Scientist: The target is a VRR-NUC domain-containing protein, possibly just one domain of it, and the binder is a nanobody.

The target's sequence: MRTEKDIENYLKKKTKGLCLKFTSPGTIGVPDRIVVMNTGTFFVEVKAPGKKPRPSQVAMHKKIKEAGQHVWVVDSYESVDMALKEMENWV

The starting nanobody: QLQLVESGGGLVQAGGSLRLSCTASGSAYRMGWFRQGPGKEREFVAYIGRDGSSKYYADSVKGRFTISRDNAKNTLYLQMNSLKSEDTAVYYCAADQDSGYLQLVWGKGTRVTVSS

Backbone model:
């Protein structure tokens, strides 16, 4: 069974660009990772398989979306593959 | 909870064609197909965005498989042409419900067997 760490490591390995840890001291619920590519900069929340973001994370993701950016929530190698393909083709 | 039901699997001769369908119980954002061959890990086959214009394929199926969707019917399709024995697998429909929330919901699968 794959862990959250396995999925995060897969994201780091498959990213064609930078996959940086994101923290914001004093702010609850920020996504785990910033992915920087030639197509843009993207936020990614990594969860263990089947786990959902906590309410504080959902609230923060909504704020980020309202500010015009996107947050991907991934919990499997398959969802990482789909997210990265979408980011690579972002217009 | 969104529910996904695949259909259209079966036995087909190599070089033949099959069309798979997946009906969702409600609106889905992204939809895709994955497959799991005997003794193998589940692998990506194809995925399609909400509006149907963004389509992505695994290299092993590019040029042979076509993904499409009908949003009025909440249905995803996979047209599989020039089938090979290597395409033998259980095919799973997957979907999410949010533009950034790629936590996938899975169907039960439909079996495709390609005989030589």
């Amino acid at each position: 069974m794959r862990t959250e760490k396995d999925i995060e490591n897969y994201l780091k390995k498959k990213t064609k660009g930078l996959c940086l840890k994101f923290t914001s001291p004093g702010t609850i619920g920020v996504p785990d990772r910033i992915v920087v590519m030639n197509t843009g900069t993207f936020f990614v929340e990594v969860k263990a398989p089947g786990k959902k973001p906590r309410p504080s994370q959902v609230a923060m993701h909504k704020k980020i979306k309202e500010a015009g950016q996107h947050v991907w929530v991934v919990d499997s190698y398959e969802s990482v593959d789909m997210a990265l393909k979408e980011m690579e083709n972002w217009v | 909870q969104l529910q996904l039901v695949e259909s259209g699997g079966g036995l087909v001769q190599a070089g033949g064609s099959l069309r798979l369908s997946c009906t969702a119980s409600g609106s889905a954002y992204r939809m895709g197909w994955f497959r799991q061959g005997p003794g193998k890990e589940r692998e990506f086959v194809a995925y399609i965005g909400r509006d149907g214009s963004s389509k992505y394929y695994a290299d092993s199926v590019k040029g042979r498989f076509t993904i499409s969707r009908d949003n009025a019917k909440n249905t995803l399709y996979l047209q599989m042409n020039s089938l090979k024995s290597e395409d033998t697998a259980v095919y799973y429909c997957a979907a999410d419900q949010d533009s950034g929330y790629l936590q996938l919901v899975w169907g039960k699968g439909t079996r495709v067997t390609v005989s030589s």

What is the site like?

Colleague: It spans a target strand from Val71 to Val74, a helix carrying Glu78, Met82 and Glu86, the loop from Gly50 to Pro53, and a neighbouring helix with His61. Numbering runs sequentially along each chain, without an antibody scheme. All the structures and binding outcomes here are computed predictions, not measurements.

Scientist: The first step changes the binder's glycine 100 to tyrosine. What happens?

Colleague: It comes out ahead in the prediction and becomes the baseline, the design that further substitutions build on. Glycine offers only a backbone hydrogen bond to target Val73. Tyrosine keeps that, packs against target Val73 and His61, and hydrogen-bonds to His61. The ring probably covers surface that glycine leaves bare.

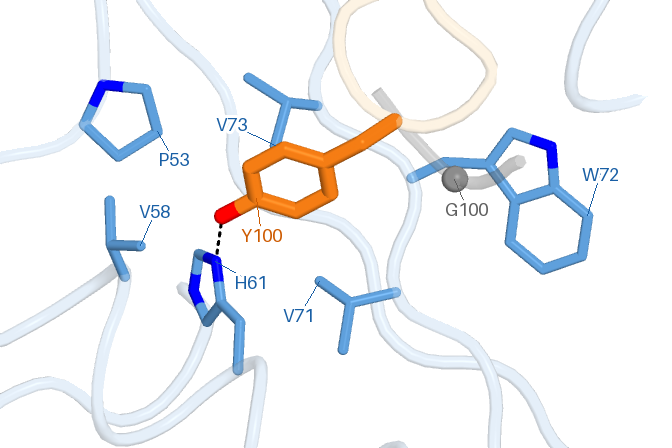
Glycine 100 to tyrosine near target His61 and Val73, with the old residue gray, the new one orange and the target's residues blue. Here and below, any dashes link polar atoms that lie close in one sampled model; a bond that most other predictions lack is treated as absent in the text.

Scientist: What about glutamine 103 to histidine?

Colleague: Predicted binding is greatly improved, and the substitution is kept. Both residues lie against target Asp75 and hydrogen-bond to it, and histidine actually gives up glutamine's bonds to target Lys51 and Lys52. However, binder Tyr101 gains hydrogen bonds to the target backbone at Gly50 and Lys51, so the benefit may come through a better-seated neighbour.

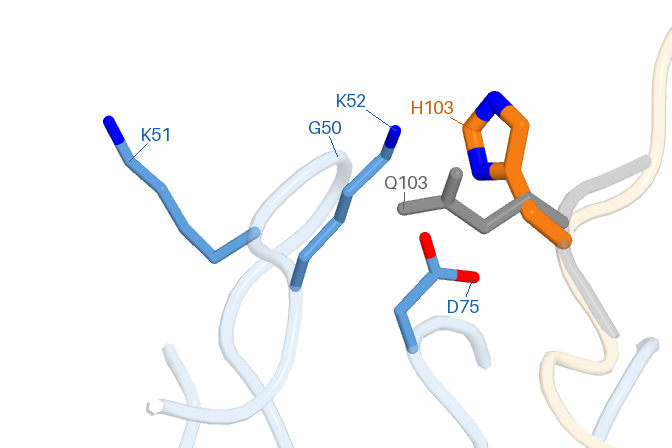
Glutamine 103 to histidine, with target Gly50, Lys51, Lys52 and Asp75.

Scientist: And leucine 102 to tyrosine?

Colleague: That is inferior by the score, so leucine stays. Leucine rests on Ser79, Met82 and Ala83 of the target helix. Tyrosine reaches further, hydrogen-bonding to target Trp72 and Glu86, but binder Arg30 loses its salt bridge to Glu86. The larger side chain may disturb more than it adds.

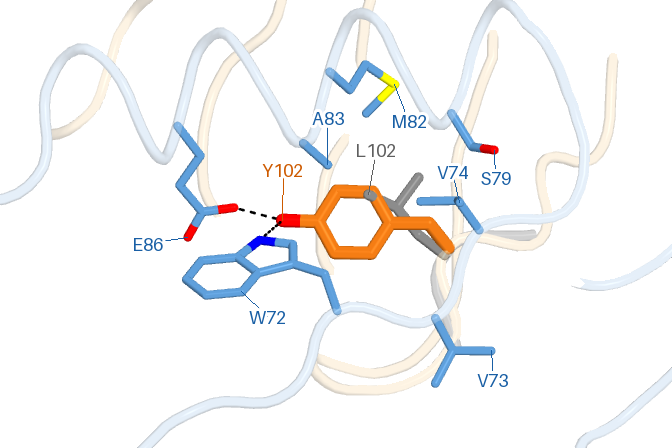
Leucine 102 to tyrosine among target Trp72, Met82, Ala83 and Glu86.

Scientist: Suppose we pair tyrosine 100 to serine with leucine 102 to asparagine.

Colleague: The pair comes out behind in the prediction and is dropped. Serine only grazes target Val73, where tyrosine covers target Pro53, His61 and Val73. Asparagine bonds to Val73 but gives up leucine's contact with the target helix. Both remove nonpolar packing, and this step cannot divide the blame.

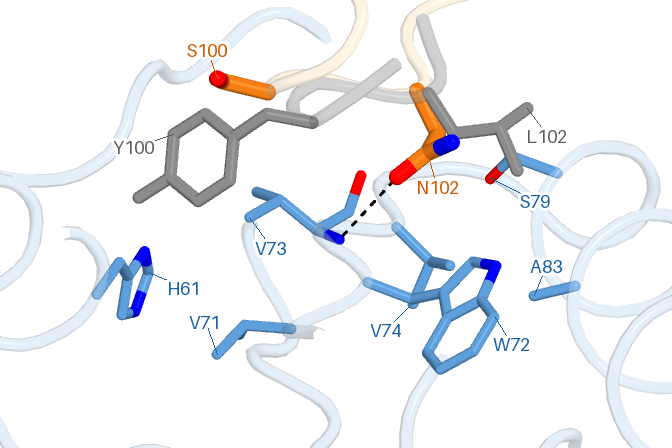
Tyrosine 100 to serine and leucine 102 to asparagine, with target His61, Val73, Ser79 and Ala83.

Scientist: How does leucine 104 to tyrosine fare?

Colleague: Predicted binding is sharply reduced, and the baseline stands. Either residue lies against target Glu78, Ser79 and Met82, while binder Arg30 and Phe44 shift their packing. A ring could be too bulky there, but the contacts don't explain so large a loss.

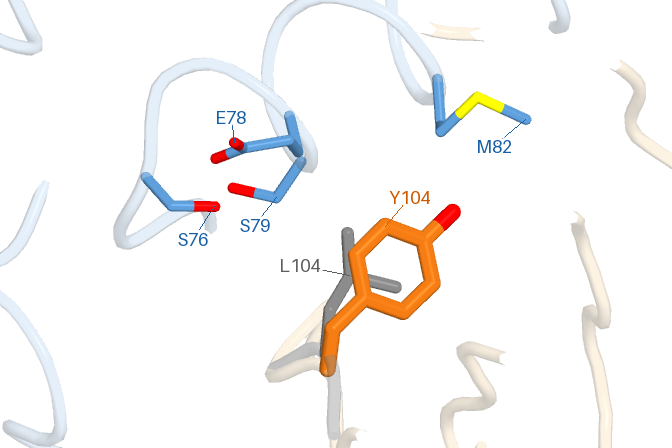
Leucine 104 to tyrosine beside target Glu78, Ser79 and Met82.

Scientist: Elsewhere in the binder, what does arginine 30 to isoleucine do?

Colleague: It falls far behind in the prediction, so arginine remains. Arginine touches target Met82 and forms a salt bridge with target Glu86. Isoleucine touches both but cannot pair with the charge, and binder Leu102 also loses contact with target Ser79 and Met82. The missing salt bridge is a likely contributor.

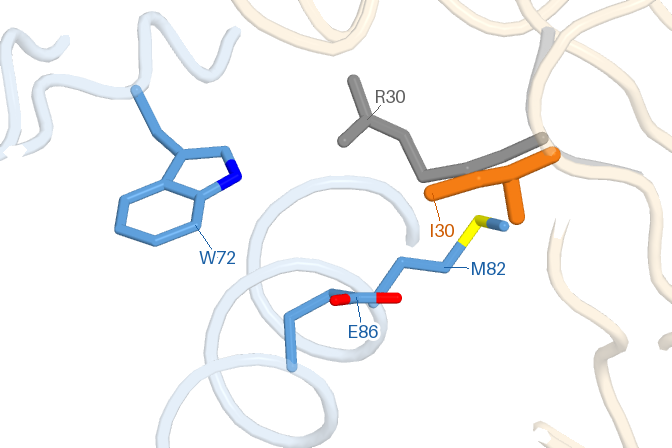
Arginine 30 to isoleucine, with target Trp72, Met82 and Glu86.

Scientist: What of leucine 102 to glutamate?

Colleague: By the score it is far inferior, and it is discarded. The backbone bond to target Val73 survives, but leucine's packing on the helix disappears and a negative charge arrives near target Glu86. Binder Tyr100 also loses its backbone bond to Val73. Repulsion probably compounds the loss of a hydrophobic contact.

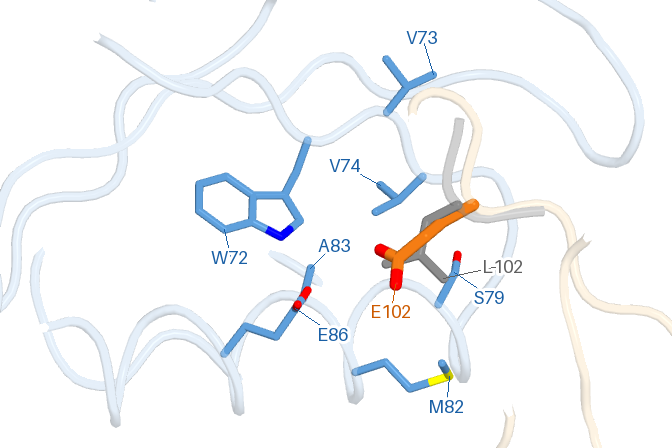
Leucine 102 to glutamate near target Val73, Met82, Ala83 and Glu86.

Scientist: And leucine 102 to threonine?

Colleague: Predicted binding is reduced, so leucine again stays. Threonine keeps the backbone bond to target Val73 and still touches target Ser79, adding a bond to it from its backbone, but no longer reaches Met82 or Ala83. It seems too short or too polar for this patch.

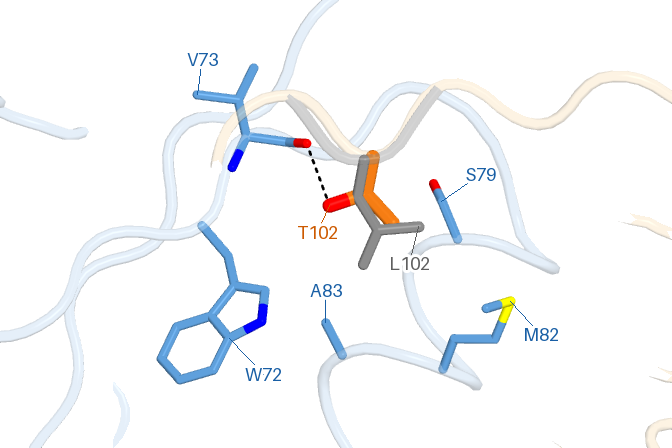
Leucine 102 to threonine, with target Val73, Ser79, Met82 and Ala83.

Scientist: The next step is histidine 103 to arginine.

Colleague: That comes out far behind in the prediction and isn't kept. Arginine lies against target Gly50 and Asp75 but lacks histidine's hydrogen bond to Asp75, and no salt bridge forms despite the opposite charges. Binder Tyr101 also loses its bond to Gly50. The long side chain may simply have the wrong reach.

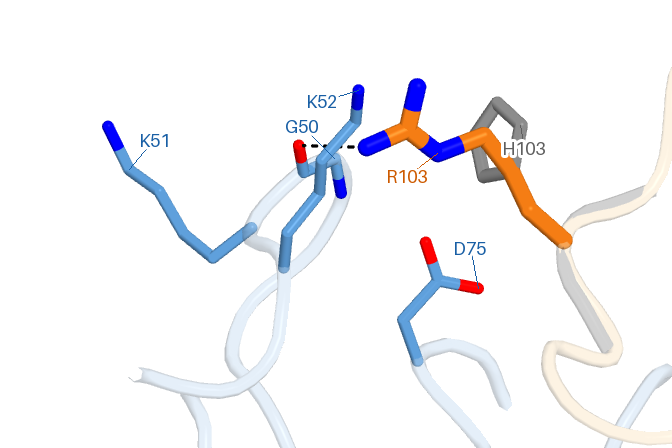
Histidine 103 to arginine beside target Gly50, Lys51, Lys52 and Asp75.

Scientist: What if we take tyrosine 100 to glycine in this baseline?

Colleague: Predicted binding is greatly reduced, so tyrosine is retained. Glycine merely brushes target Lys65 and Val73. The ring's packing on target Pro53, His61 and Val73 is gone, as are the hydrogen bonds to His61 and Val73. This agrees with the first step and suggests the ring helps anchor the binder's loop.

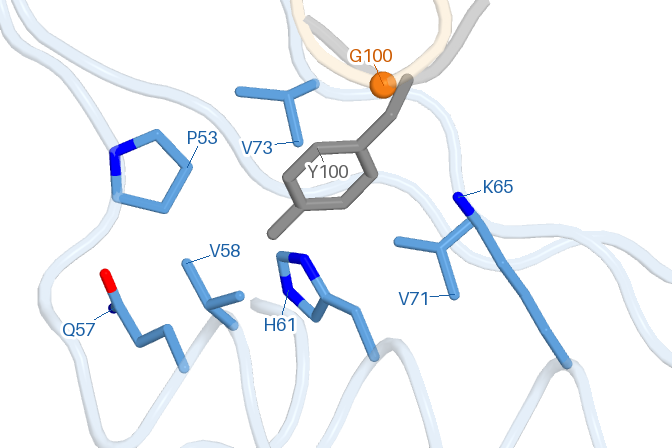
Tyrosine 100 to glycine, with target Pro53, His61, Lys65 and Val73.

Scientist: Next door, how about tyrosine 101 to lysine?

Colleague: It is much inferior by the score, leaving the baseline as it is. Lysine still lies along target Lys52 and Val73, but makes none of tyrosine's hydrogen bonds to target Asp75 or the backbone of Gly50 and Lys51. Packing alone appears insufficient here.

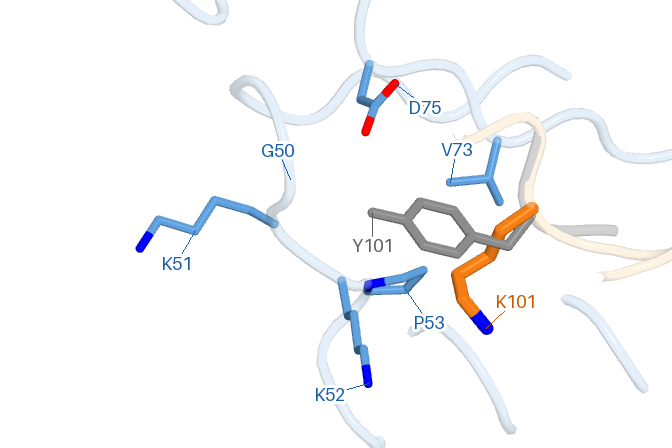
Tyrosine 101 to lysine near target Gly50, Lys51, Lys52, Val73 and Asp75.

Scientist: Now arginine 30 to tyrosine together with tyrosine 101 to tryptophan.

Colleague: Together they come out far behind in the prediction, and neither is kept. Binder Tyr30 touches target Met82 and Glu86 without arginine's salt bridge. Binder Trp101 retains contact with target Lys52 and Val73 without tyrosine's hydrogen bonds. Each loss echoes an earlier single substitution, though their shares here are unknown.

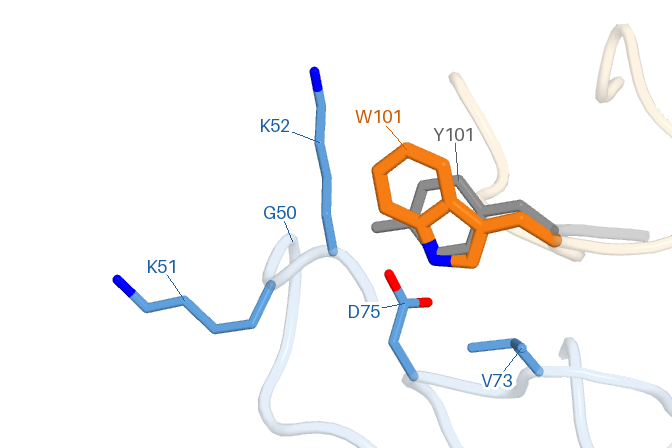
Tyrosine 101 to tryptophan, with target Gly50, Lys51, Lys52, Val73 and Asp75.

Scientist: And glycine 49 to lysine together with leucine 102 to isoleucine?

Colleague: Predicted binding is greatly improved, and both enter the baseline. Binder Gly49 has no consistent target contact, whereas lysine lies against target Glu86 and forms a salt bridge with it. Isoleucine keeps leucine's contacts with target Val73, Ser79 and Ala83, and trades Met82 for Trp72. Elsewhere, binder Glu41 regains a salt bridge to target Arg2, and the backbone of binder Tyr57 bonds to target Lys85. The added charge pairing and the reshaped packing could both help, but neither substitution is tested alone.

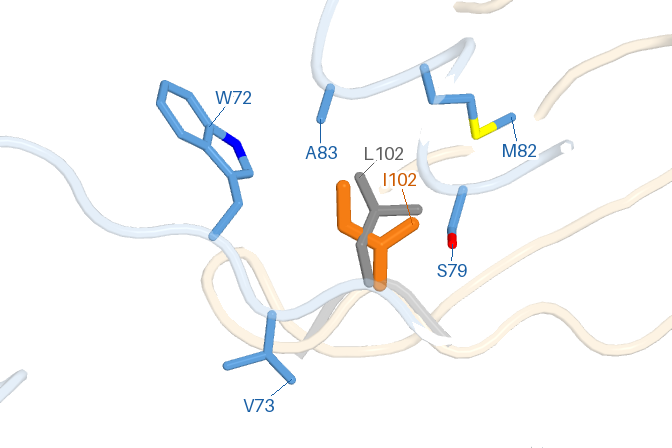
Leucine 102 to isoleucine among target Trp72, Val73, Ser79, Met82 and Ala83.

Scientist: From there, what does arginine 30 to lysine give?

Colleague: A design inferior by the score, so arginine stays. Lysine keeps the positive charge, yet settles on target Met82 without bridging to Glu86, and binder Lys49 loses its packing on that glutamate. Arginine's length and broad charged tip probably matter as well as its charge.

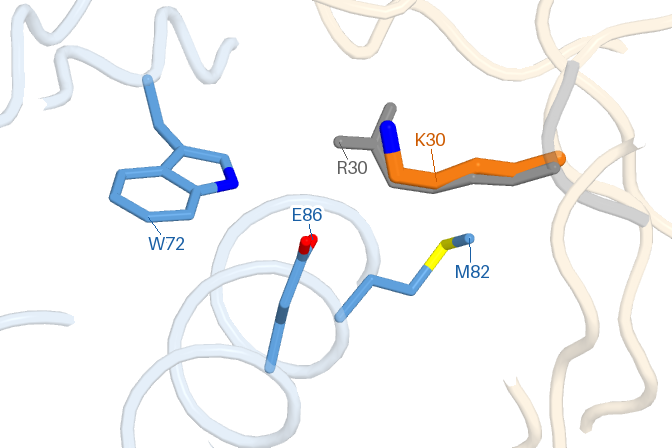
Arginine 30 to lysine beside target Trp72, Met82 and Glu86.

Scientist: What about histidine 103 to asparagine?

Colleague: It comes out behind in the prediction and is set aside. Histidine hydrogen-bonds to target Asp75, while asparagine hardly reaches it. Asparagine can donate such bonds, but is perhaps too short to do so here.

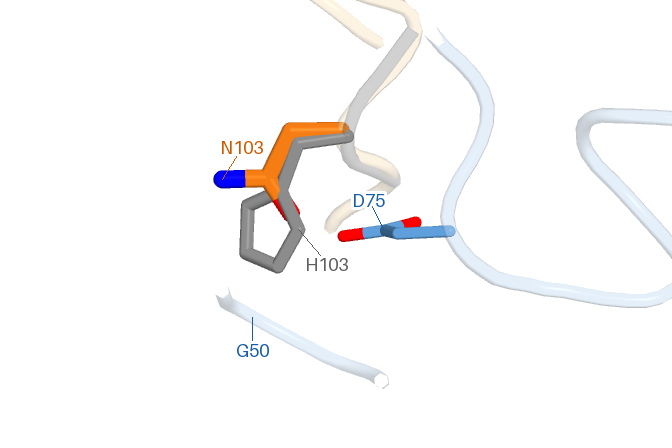
Histidine 103 to asparagine, with target Gly50 and Asp75.

Scientist: And histidine 103 to arginine, on the present baseline?

Colleague: Predicted binding is reduced, so histidine remains. The hydrogen bond to target Asp75 is again lost, and this time arginine's positive charge sits near target Lys52, which probably repels it.

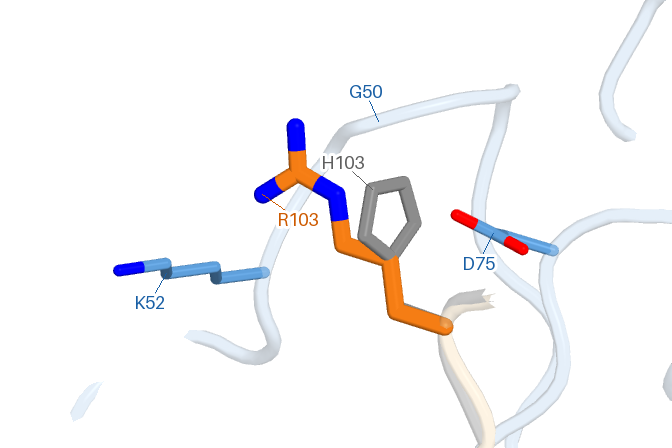
Histidine 103 to arginine near target Gly50, Lys52 and Asp75.

Scientist: Which design is best overall?

Colleague: The one combining glycine 49 to lysine, glycine 100 to tyrosine, leucine 102 to isoleucine and glutamine 103 to histidine. It comes out far ahead of the start in the prediction, and its interface is modelled with confidence.

Its sequence: QLQLVESGGGLVQAGGSLRLSCTASGSAYRMGWFRQGPGKEREFVAYIKRDGSSKYYADSVKGRFTISRDNAKNTLYLQMNSLKSEDTAVYYCAADQDSYYIHLVWGKGTRVTVSS

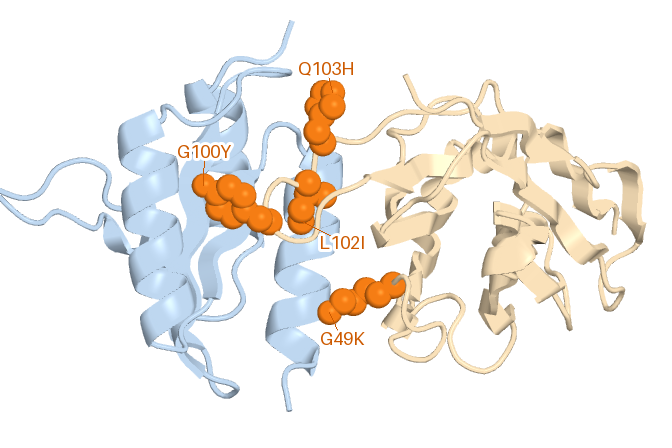
The whole final complex, with the target pale blue, the binder pale orange and the side chains that differ from the start as orange spheres.

Scientist: So what does this target want from a binder?

Colleague: The predictions favor a binder loop whose backbone pairs with target Val73 at positions 100 and 102, with closely fitted side chains around it. They favor tyrosine at 100, covering target Pro53, His61 and Val73, and tyrosine at 101, bonding to target Asp75 and the Lys51 backbone. At 102 they favor a medium-sized aliphatic residue: leucine, or isoleucine as seen alongside binder Lys49. Histidine suits 103, bonded to target Asp75, and leucine suits 104, against target Glu78 and Met82.

They also favor complementary charges around that core: binder Arg30 and probably Lys49 at target Glu86. Binder Arg42 pairs with target Glu78, and binder Phe34, Phe44, Tyr47, Tyr56 and Trp106 line the same helix, though none of those is varied.

The predictions argue against very small residues at 100, polar or acidic ones at 102, tyrosine at 104, and replacements that sacrifice the salt bridge at 30 or the hydrogen bonds at 101 and 103. Even a complementary charge seems to help only when the side chain can place it against its partner.